Client: The target is small ribosomal subunit protein bS6 from an unclassified Candidatus Cloacimonadota bacterium, possibly only one domain of it, and the binder is an 81-residue minibinder.
Target sequence: MIKDYELMIMYTPKLKPEEADLANEAALNQLKEAGAEIIKTDPWGKRMLAYPIDKLQEAYYYVNYLKLDSLAVKDIQASFNINEKMIRHMFVALDSK
Starting binder sequence: SEEELNKILEIKDEKEMAEEFKKVLPKNPVIQEAIKKDPEKFSKNVEAMAKQLLSGGIKKDEVPDAINFISLPGSPLLQSQ

In silico complex, binder last:
């Protein structure tokens, strides 16, 4: 079932800004190959974390708005989980009406 | 604290849950900065997080990631129904 998602991705602060942009472009291409329609991407830049992740105090934040078949999410998450540049990701589904 | 968060997660009313988050979260300096920059947006983001937790859109073990997300000024966690 196609759903609307907000997809937050945090990338390691060890990247240069241009490297973080390229890493998110690669993630968007992977989403498109899985059938996603990218609505909008908000790059927030490198920001302080309220809760440190693996002792890191900062991350590059990207928020992506997309439409995607809910059945595709698990495989994408598995791929994101092994991506050394991504320290966290989170899909937030909009409730169906 | 973990105990305070666990009590909040037992709340069944989304507005009440959101109000308890608003009492606990400002103890964190990063959250204080988000509130300072846009207190109305922070309030809406906390309400959206509570709604997602009660609807199952966010799992309990995802709460730290959701909090990092709403710490952004103008956080994208908000969704209109």
How does the starting design sit?

Consultant: Its fifth helix and the loop after it do much of the work, lying against target strands and the loop around Ala50 and Tyr51. From that helix, binder Asp65 forms a salt bridge with target Arg88, Ala66 packs against Met90, Ile67 against Tyr51, and Phe69 against Met8, Val63 and Met90. Binder Asn68 hydrogen-bonds through its side chain to the backbone of Ala50 and Tyr51. Elsewhere, Asn28, Val30 and Ile31 meet the Ala50 loop, Leu72 reaches Trp44, Arg47 and Tyr61, and Gln52 and Leu77 touch Val92. All of this, like every effect on binding below, is computed by a structure prediction model that scores the interface; none of it is measured. The starting design is the first template.

Client: Trial 1 is Ile67→Asp. What is at stake?

Consultant: Ile67, on helix 5, packs against target Tyr51. The variant scores far below the template, which stays unchanged. The model finds no reliable placement for Asp67, so there are no new contacts to read. A likely reason is that a short, charged side chain is a poor substitute for a greasy one beside an aromatic ring.

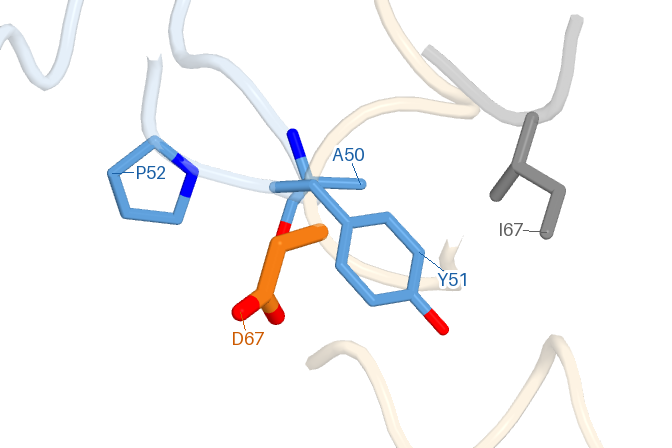
Ile67→Asp, with the variant laid onto the earlier design's pose, near target Ala50, Tyr51 and Pro52 (old side chain gray, new one orange, target residues blue). Dashes in these pictures mark polar contacts in a single prediction; the text counts only contacts that most of the models share.

Client: Trial 2 pairs two substitutions, Val30→Ala/Leu77→Met. What do the old residues do?

Consultant: Val30, on helix 3, packs on target Leu49 and Ala50, while Leu77, in the final loop, packs on Val92. Predicted affinity decreases, and the template is kept. Neither new residue is placed with confidence. Alanine offers less greasy surface than valine, which may contribute, but the pair can't be separated.

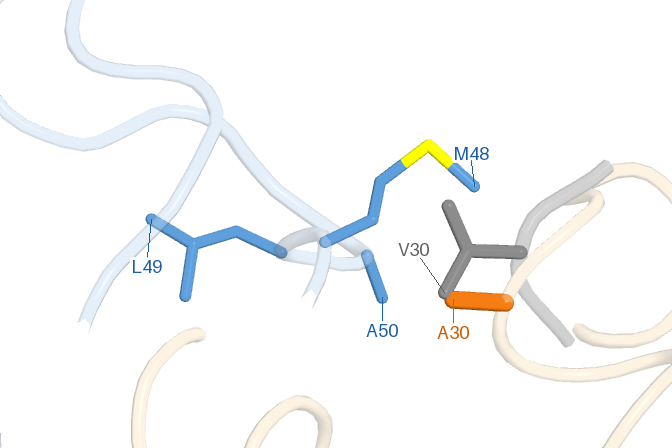
Val30→Ala near target Met48, Leu49 and Ala50.

Client: Trial 3 turns to the middle of helix 5 with Asn68→Tyr. What would the tyrosine replace?

Consultant: It replaces a residue that packs on target Leu49 and Tyr51, hydrogen-bonds through its side chain to the backbone of Ala50 and Tyr51, and uses its own backbone to hydrogen-bond to Tyr61. Predicted affinity decreases sharply, so the template stands. The pose is not trustworthy enough to list contacts for Tyr68. Tyrosine is much larger than asparagine and lacks its amide, so it probably can't take over the same role in that space.

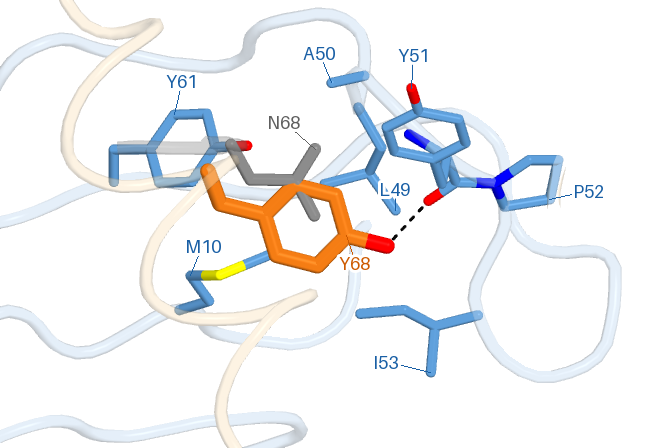
Asn68→Tyr near target Met10, Leu49, Ala50, Tyr51, Pro52, Ile53 and Tyr61.

Client: Trial 4 is Leu77→Arg/Leu78→Ile, both in the C-terminal loop. How do they fare?

Consultant: Leu77 packs on target Val92, and Leu78 makes only slight contact with Glu6. The variant scores level with the template, which is retained. Arg77 gives up Val92 for light contact with Glu6 and Tyr65, and Ile78 still only grazes Glu6. Arginine's positive charge near the acidic Glu6 may offset the lost packing.

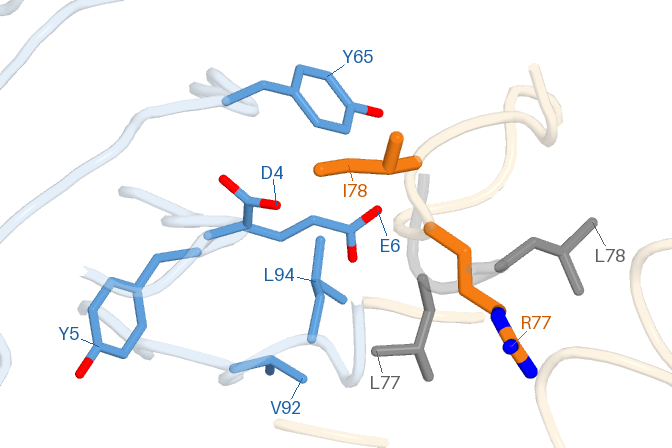
Leu77→Arg/Leu78→Ile near target Asp4, Tyr5, Glu6, Tyr65, Val92 and Leu94.

Client: Trial 5 is Gln52→Lys/Pro64→Leu. What do those positions offer?

Consultant: Gln52, on helix 4, packs on target Val92; Pro64, on helix 5, has only marginal contact with Tyr51. The pair scores above the template and becomes the new one. Lys52 keeps Val92 and adds a side-chain hydrogen bond to the backbone of Ala93. Leu64 now packs properly on Tyr51, while Asn68 gives up its own packing there. Both changes look useful, but the trial doesn't show how much each contributes.

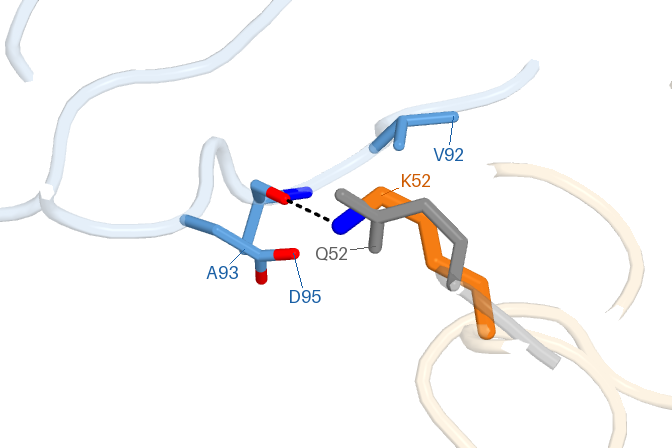
Gln52→Lys near target Val92, Ala93 and Asp95.

Client: From that template, trial 6 is Asp65→Asn/Asn68→Lys. What could be lost?

Consultant: Asp65 packs on target Arg88 and forms a salt bridge with it. Asn68 packs on Leu49 and hydrogen-bonds through its side chain to the backbone of Ala50 and Tyr51. The variant falls far below the template, which carries on. Neither new side chain has a dependable position. Asn65 has no charge to pair with Arg88, a probable part of the loss, though Lys68 may matter as much.

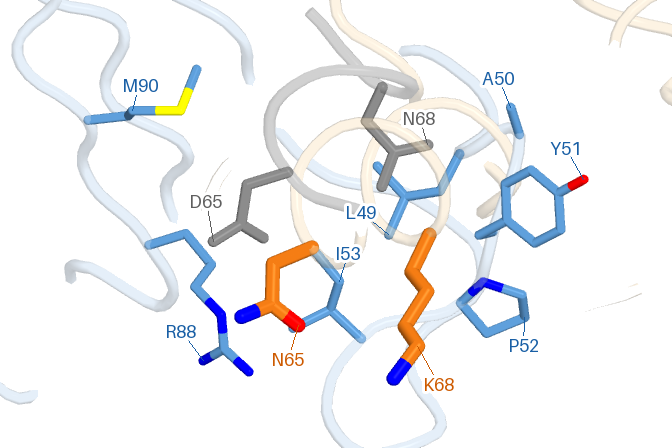
Asp65→Asn/Asn68→Lys, with the variant laid onto the earlier design's pose, near target Leu49, Ala50, Tyr51, Pro52, Ile53, Arg88 and Met90.

Client: Trial 7 is Glu33→Asp on helix 3. Does that residue reach the target?

Consultant: Not steadily. Predicted affinity is essentially unchanged, and the template remains. Asp33 makes no lasting contact either, though binder Lys37 now sits close to target Arg47, two like charges. Swapping one acid for another away from the contacts would be expected to matter little.

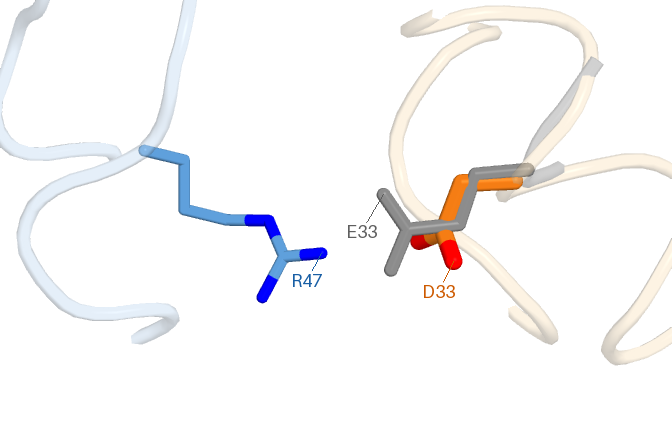
Glu33→Asp near target Arg47.

Client: Trial 8 is Leu78→Phe, a single substitution. What does the leucine contribute?

Consultant: Very little: a slight touch on target Glu6. With phenylalanine, predicted affinity increases, and this variant is the new template. Phe78 packs on Met8 and Val92, and its backbone hydrogen-bonds to Glu6. Nearby, Ile58 gains Val92, Asp65 gains Met10 and Asn68 gains Tyr61, while Phe69 loses Met90. The larger aromatic side chain probably covers greasy surface that leucine leaves open.

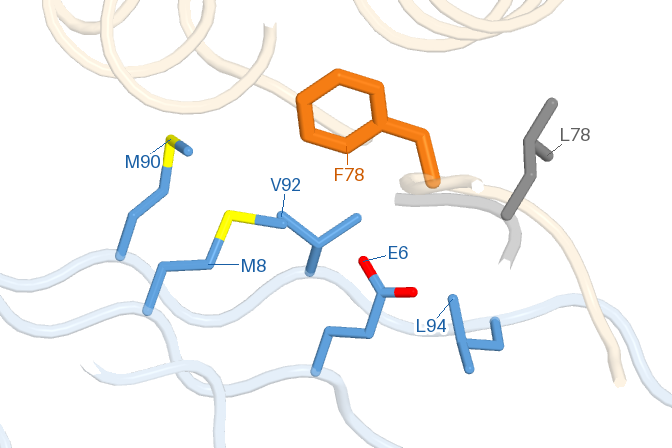
Leu78→Phe, with the old binder laid onto the new pose, near target Glu6, Met8, Met90, Val92 and Leu94.

Client: Trial 9 is another phenylalanine, Leu72→Phe. What does Leu72 hold?

Consultant: It packs on target Trp44 and Tyr61. This time the score drops below the template, which is kept. Phe72 holds both partners and adds Arg47, but Asn68 loses its packing on Tyr61, and Pro73 loses both Trp44 and Arg47. The extra bulk seems to crowd out neighboring contacts.

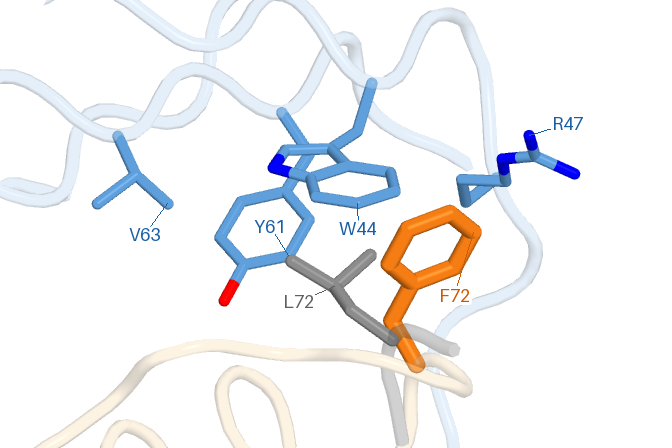
Leu72→Phe near target Trp44, Arg47, Tyr61 and Val63.

Client: Trial 10 is Glu62→Pro, early in helix 5. What does the glutamate do?

Consultant: It packs on target Met90. Predicted affinity decreases sharply, and the template holds. Pro62 has no steady contact. Asp65 loses Met10, and Asn68 trades packing on Tyr61 for a backbone hydrogen bond to it, while Val30 gains Met48. These modest shifts don't explain so large a fall.

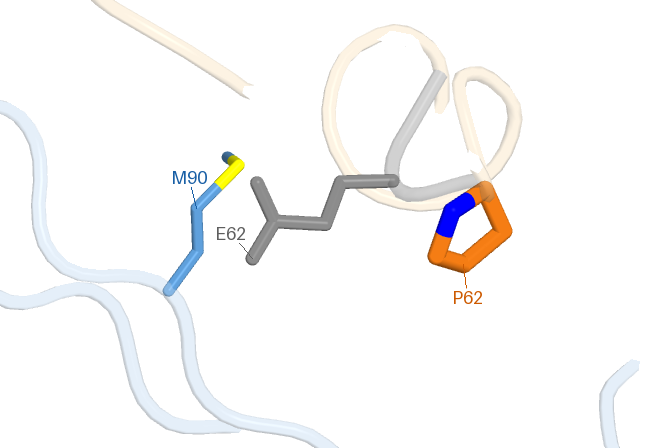
Glu62→Pro near target Met90.

Client: Trial 11 is Ala66→Asn. What surrounds that alanine?

Consultant: Ala66 packs on target Met90. The variant scores far below the template, so nothing is carried forward. Asn66 has only faint contact with Met90. Lys52 loses both Val92 and its hydrogen bond to the backbone of Ala93, and Ile58 also loses Val92; Asn68 gains Tyr51 and Phe69 gains Met90, without rescuing the score. A bulkier, polar side chain probably suits this greasy spot poorly.

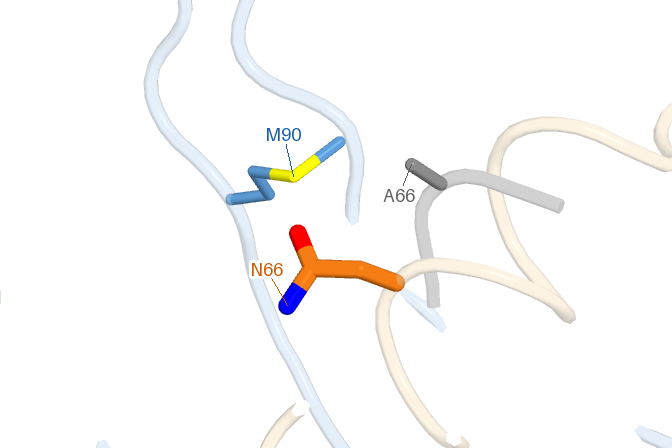
Ala66→Asn near target Met90.

Client: Trial 12 is Leu64→Arg/Asp65→Glu. What are the current contacts?

Consultant: Leu64 packs on target Tyr51. Asp65 packs on Met10 and Arg88 and has its salt bridge with Arg88. Predicted affinity decreases, leaving the template in place. Yet Arg64 still packs on Tyr51, and Glu65 keeps the salt bridge and both packing partners, even adding Met90. The contacts don't explain the drop, nor can it be assigned to either substitution.

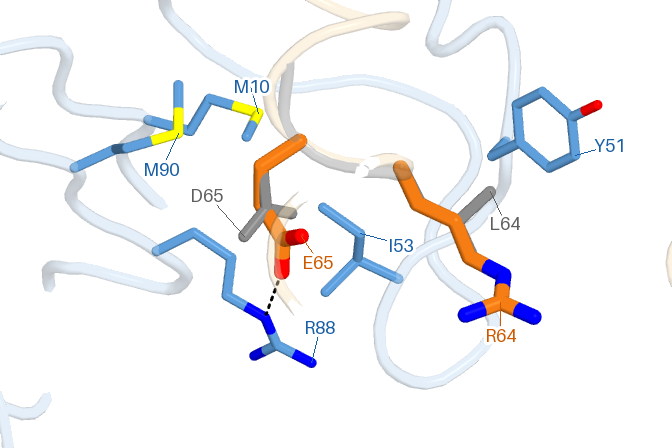
Leu64→Arg/Asp65→Glu near target Met10, Tyr51, Ile53, Arg88 and Met90.

Client: Trial 13 is Leu25→Asn/Phe69→Met. How much do the old residues contribute?

Consultant: Leu25, on helix 2, only brushes target Tyr51. Phe69 is far more involved, packing on Met8, Ile9, Met10, Tyr61 and Val63. The variant scores far below the template, which is unaltered. The predicted pose is too uncertain to give new contacts. Losing the aromatic ring from such a greasy cluster is a plausible cause, but Leu25→Asn may share the blame.

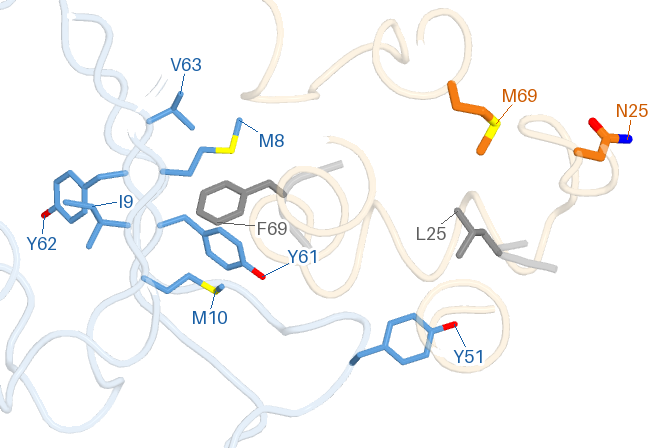
Leu25→Asn/Phe69→Met, with the variant laid onto the earlier design's pose, near target Met8, Ile9, Met10, Tyr51, Tyr61, Tyr62 and Val63.

Client: Trial 14 is Ile70→Leu/Leu72→Ile. What do these two touch?

Consultant: Ile70 has no steady target contact; Leu72 packs on target Trp44 and Tyr61. The pair scores above the template and replaces it. Leu70 still makes no steady contact, and Ile72 packs on the same two residues. Around them, Val30 gains Met48, Asn68 gains Met10 and Lys51 forms a salt bridge with Asp95, while Pro73 loses Trp44. Why such similar side chains would bring this about is unclear, and the gain belongs to the pair.

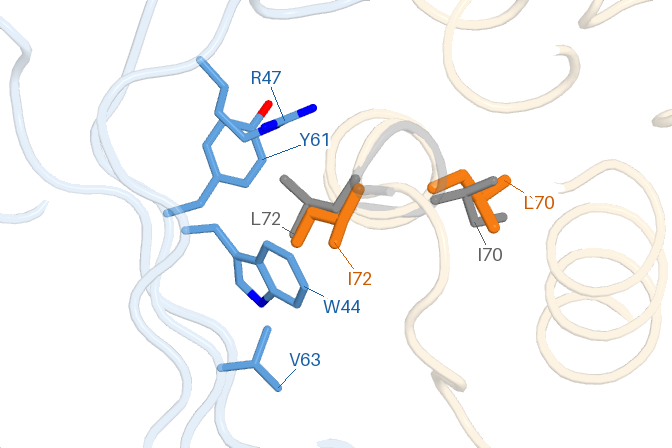
Ile70→Leu/Leu72→Ile near target Trp44, Arg47, Tyr61 and Val63.

Client: Trial 15 is Asn28→Ile/Asn68→Ile. What do the two asparagines do now?

Consultant: Both hydrogen-bond through their side chains to target backbone: Asn28 to Ala50, which it also packs on, and Asn68 to Ala50 and Tyr51. Asn68 also packs on Met10, Leu49 and Tyr61, and its backbone hydrogen-bonds to Tyr61. The double variant falls far below the template, which stays. Ile28 still packs on Ala50, and Ile68 packs on Met10, Tyr51, Ile53 and Tyr61, but all those hydrogen bonds are gone. So are Val30's packing on Leu49, Ile31's on Ala50 and Lys51's salt bridge. Isoleucine's side chain can't hydrogen-bond, and greasy packing apparently doesn't compensate.

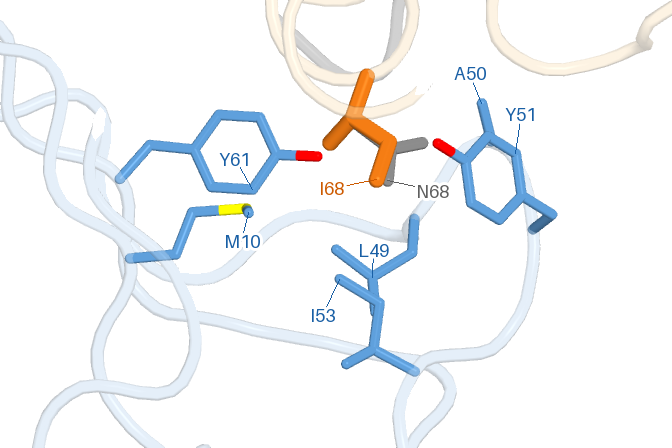
Asn68→Ile near target Met10, Leu49, Ala50, Tyr51, Ile53 and Tyr61.

Client: Trial 16 returns to position 62 with Glu62→Asp. What changes?

Consultant: Glu62 packs on target Met90. The score matches the template's, so the template is retained. Asp62, one carbon shorter, only skims Met90. That weakened contact appears to cost little, so losing it is unlikely to account for the fall with proline.

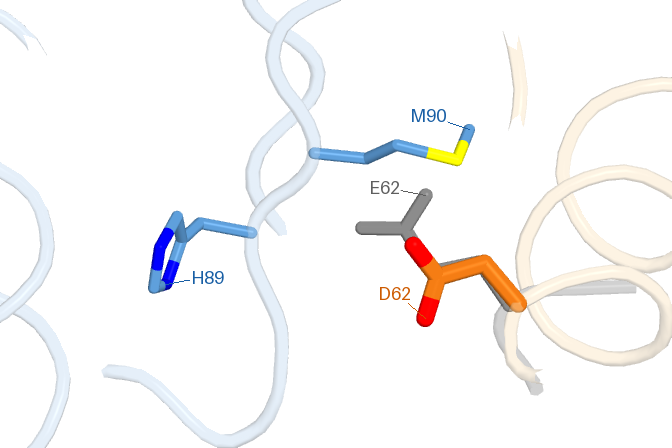
Glu62→Asp near target His89 and Met90.

Client: Trial 17 is Lys52→Ser/Phe78→Leu. What do the current residues hold?

Consultant: Lys52 packs on target Val92, hydrogen-bonds through its side chain to the backbone of Ala93 and has a salt bridge with Asp95. Phe78 packs on Met8 and Val92, with a backbone hydrogen bond to Glu6. Predicted affinity decreases sharply, and the template survives. Ser52 reaches nothing steadily, and Leu78 only grazes Glu6. Ile58 loses Val92, Glu62 loses Met90 and Asn68 loses Met10, against gains of Tyr51 for Asn68 and Val63 for Pro76. Serine is short and uncharged, and leucine lacks the ring, so both probably contribute, in unknown shares.

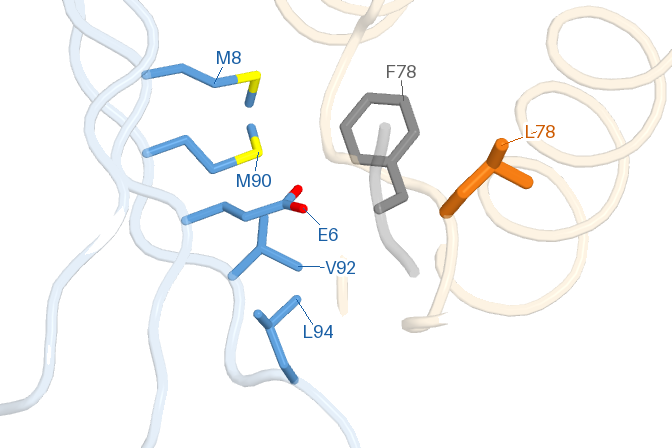
Phe78→Leu near target Glu6, Met8, Met90, Val92 and Leu94.

Client: Trial 18 is Lys52→Arg/Ser71→Gln. Does keeping a positive charge at 52 suffice?

Consultant: Lys52 has the three interactions just described; Ser71 lies lightly against target Arg47, Met48 and Tyr61. The variant scores far below the template, which is not replaced. Arg52 keeps Val92 and the hydrogen bond to Ala93's backbone, but the salt bridges from both position 52 and Lys51 to Asp95 disappear. Gln71 gains hydrogen bonds to Met48's backbone and to Tyr61. The lost charge pairs may outweigh those gains, though the two substitutions remain entangled.

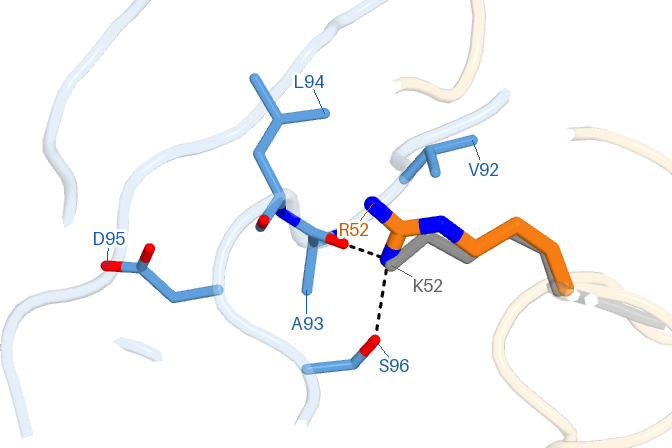
Lys52→Arg near target Val92, Ala93, Leu94, Asp95 and Ser96.

Client: Trial 19 is Ala66→Arg. What happens with a long side chain there?

Consultant: Ala66 packs on target Met90. Predicted affinity decreases sharply, and the template is unchanged. Arg66 still packs on Met90, and Phe69 gains it too, but Lys51 loses its salt bridge with Asp95, and Lys52 loses Val92 and its hydrogen bond to Ala93's backbone. A large, charged side chain probably disturbs a spot that suits a small one.

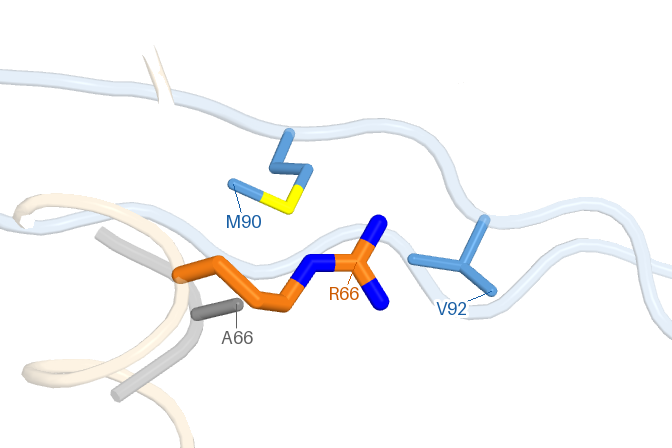
Ala66→Arg near target Met90 and Val92.

Client: Which design is the overall best, then?

Consultant: The template set in trial 14, carrying Gln52→Lys, Pro64→Leu, Leu78→Phe, Ile70→Leu and Leu72→Ile. It scores far above the starting design, and its interface is predicted with confidence, though whether it really binds is unknown.
Final binder sequence: SEEELNKILEIKDEKEMAEEFKKVLPKNPVIQEAIKKDPEKFSKNVEAMAKKLLSGGIKKDEVLDAINFLSIPGSPLFQSQ

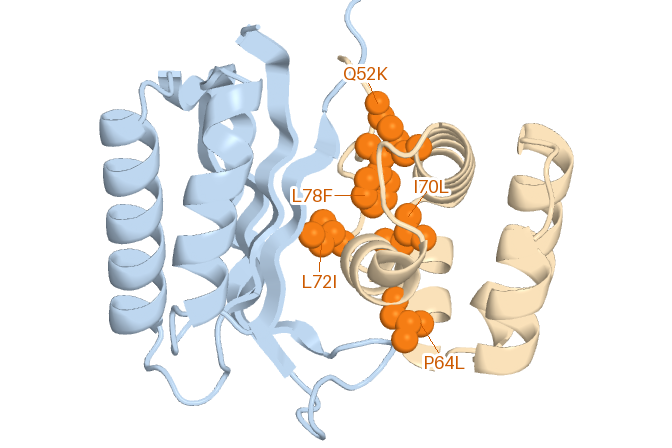
The whole final complex, with the target in pale blue, the binder in pale orange and the side chains that differ from the start as orange spheres.

Client: What does this target want from a binder?

Consultant: The predictions favor a greasy helix 5 with a few exact polar contacts. Position 68 wants asparagine, whose side chain hydrogen-bonds to the backbone of target Ala50 and Tyr51: tyrosine alone, and lysine or isoleucine in pairs, all score far lower. Position 67 wants a greasy residue against Tyr51, not an acid. Position 66 wants something small beside Met90, since asparagine and arginine each cost a great deal. At 65, aspartate pairs with Arg88; losing the charge coincides with a large drop, and even glutamate appears in a weaker pair. Phenylalanine at 69 fills the cluster around Met8, Met10 and Val63, though its replacement was only tried alongside another change.

Around that core, phenylalanine at 78 is favored over leucine, covering Met8 and Val92. Size doesn't help everywhere: at 72, phenylalanine scores lower, while leucine or isoleucine suits Trp44 and Tyr61. Lysine at 52 fits the edge formed by Val92, Ala93 and Asp95; serine and arginine both accompany large losses, but always with a second substitution. Leucine at 64 gives Tyr51 a greasy partner, again on paired evidence. Position 62 accepts aspartate but not proline, and position 33 accepts either acid.

What to avoid, on these predictions, is charge or bulk against Met90 at 66, an acid facing Tyr51 at 67, and trading the hydrogen bonds at 68 for more greasy surface.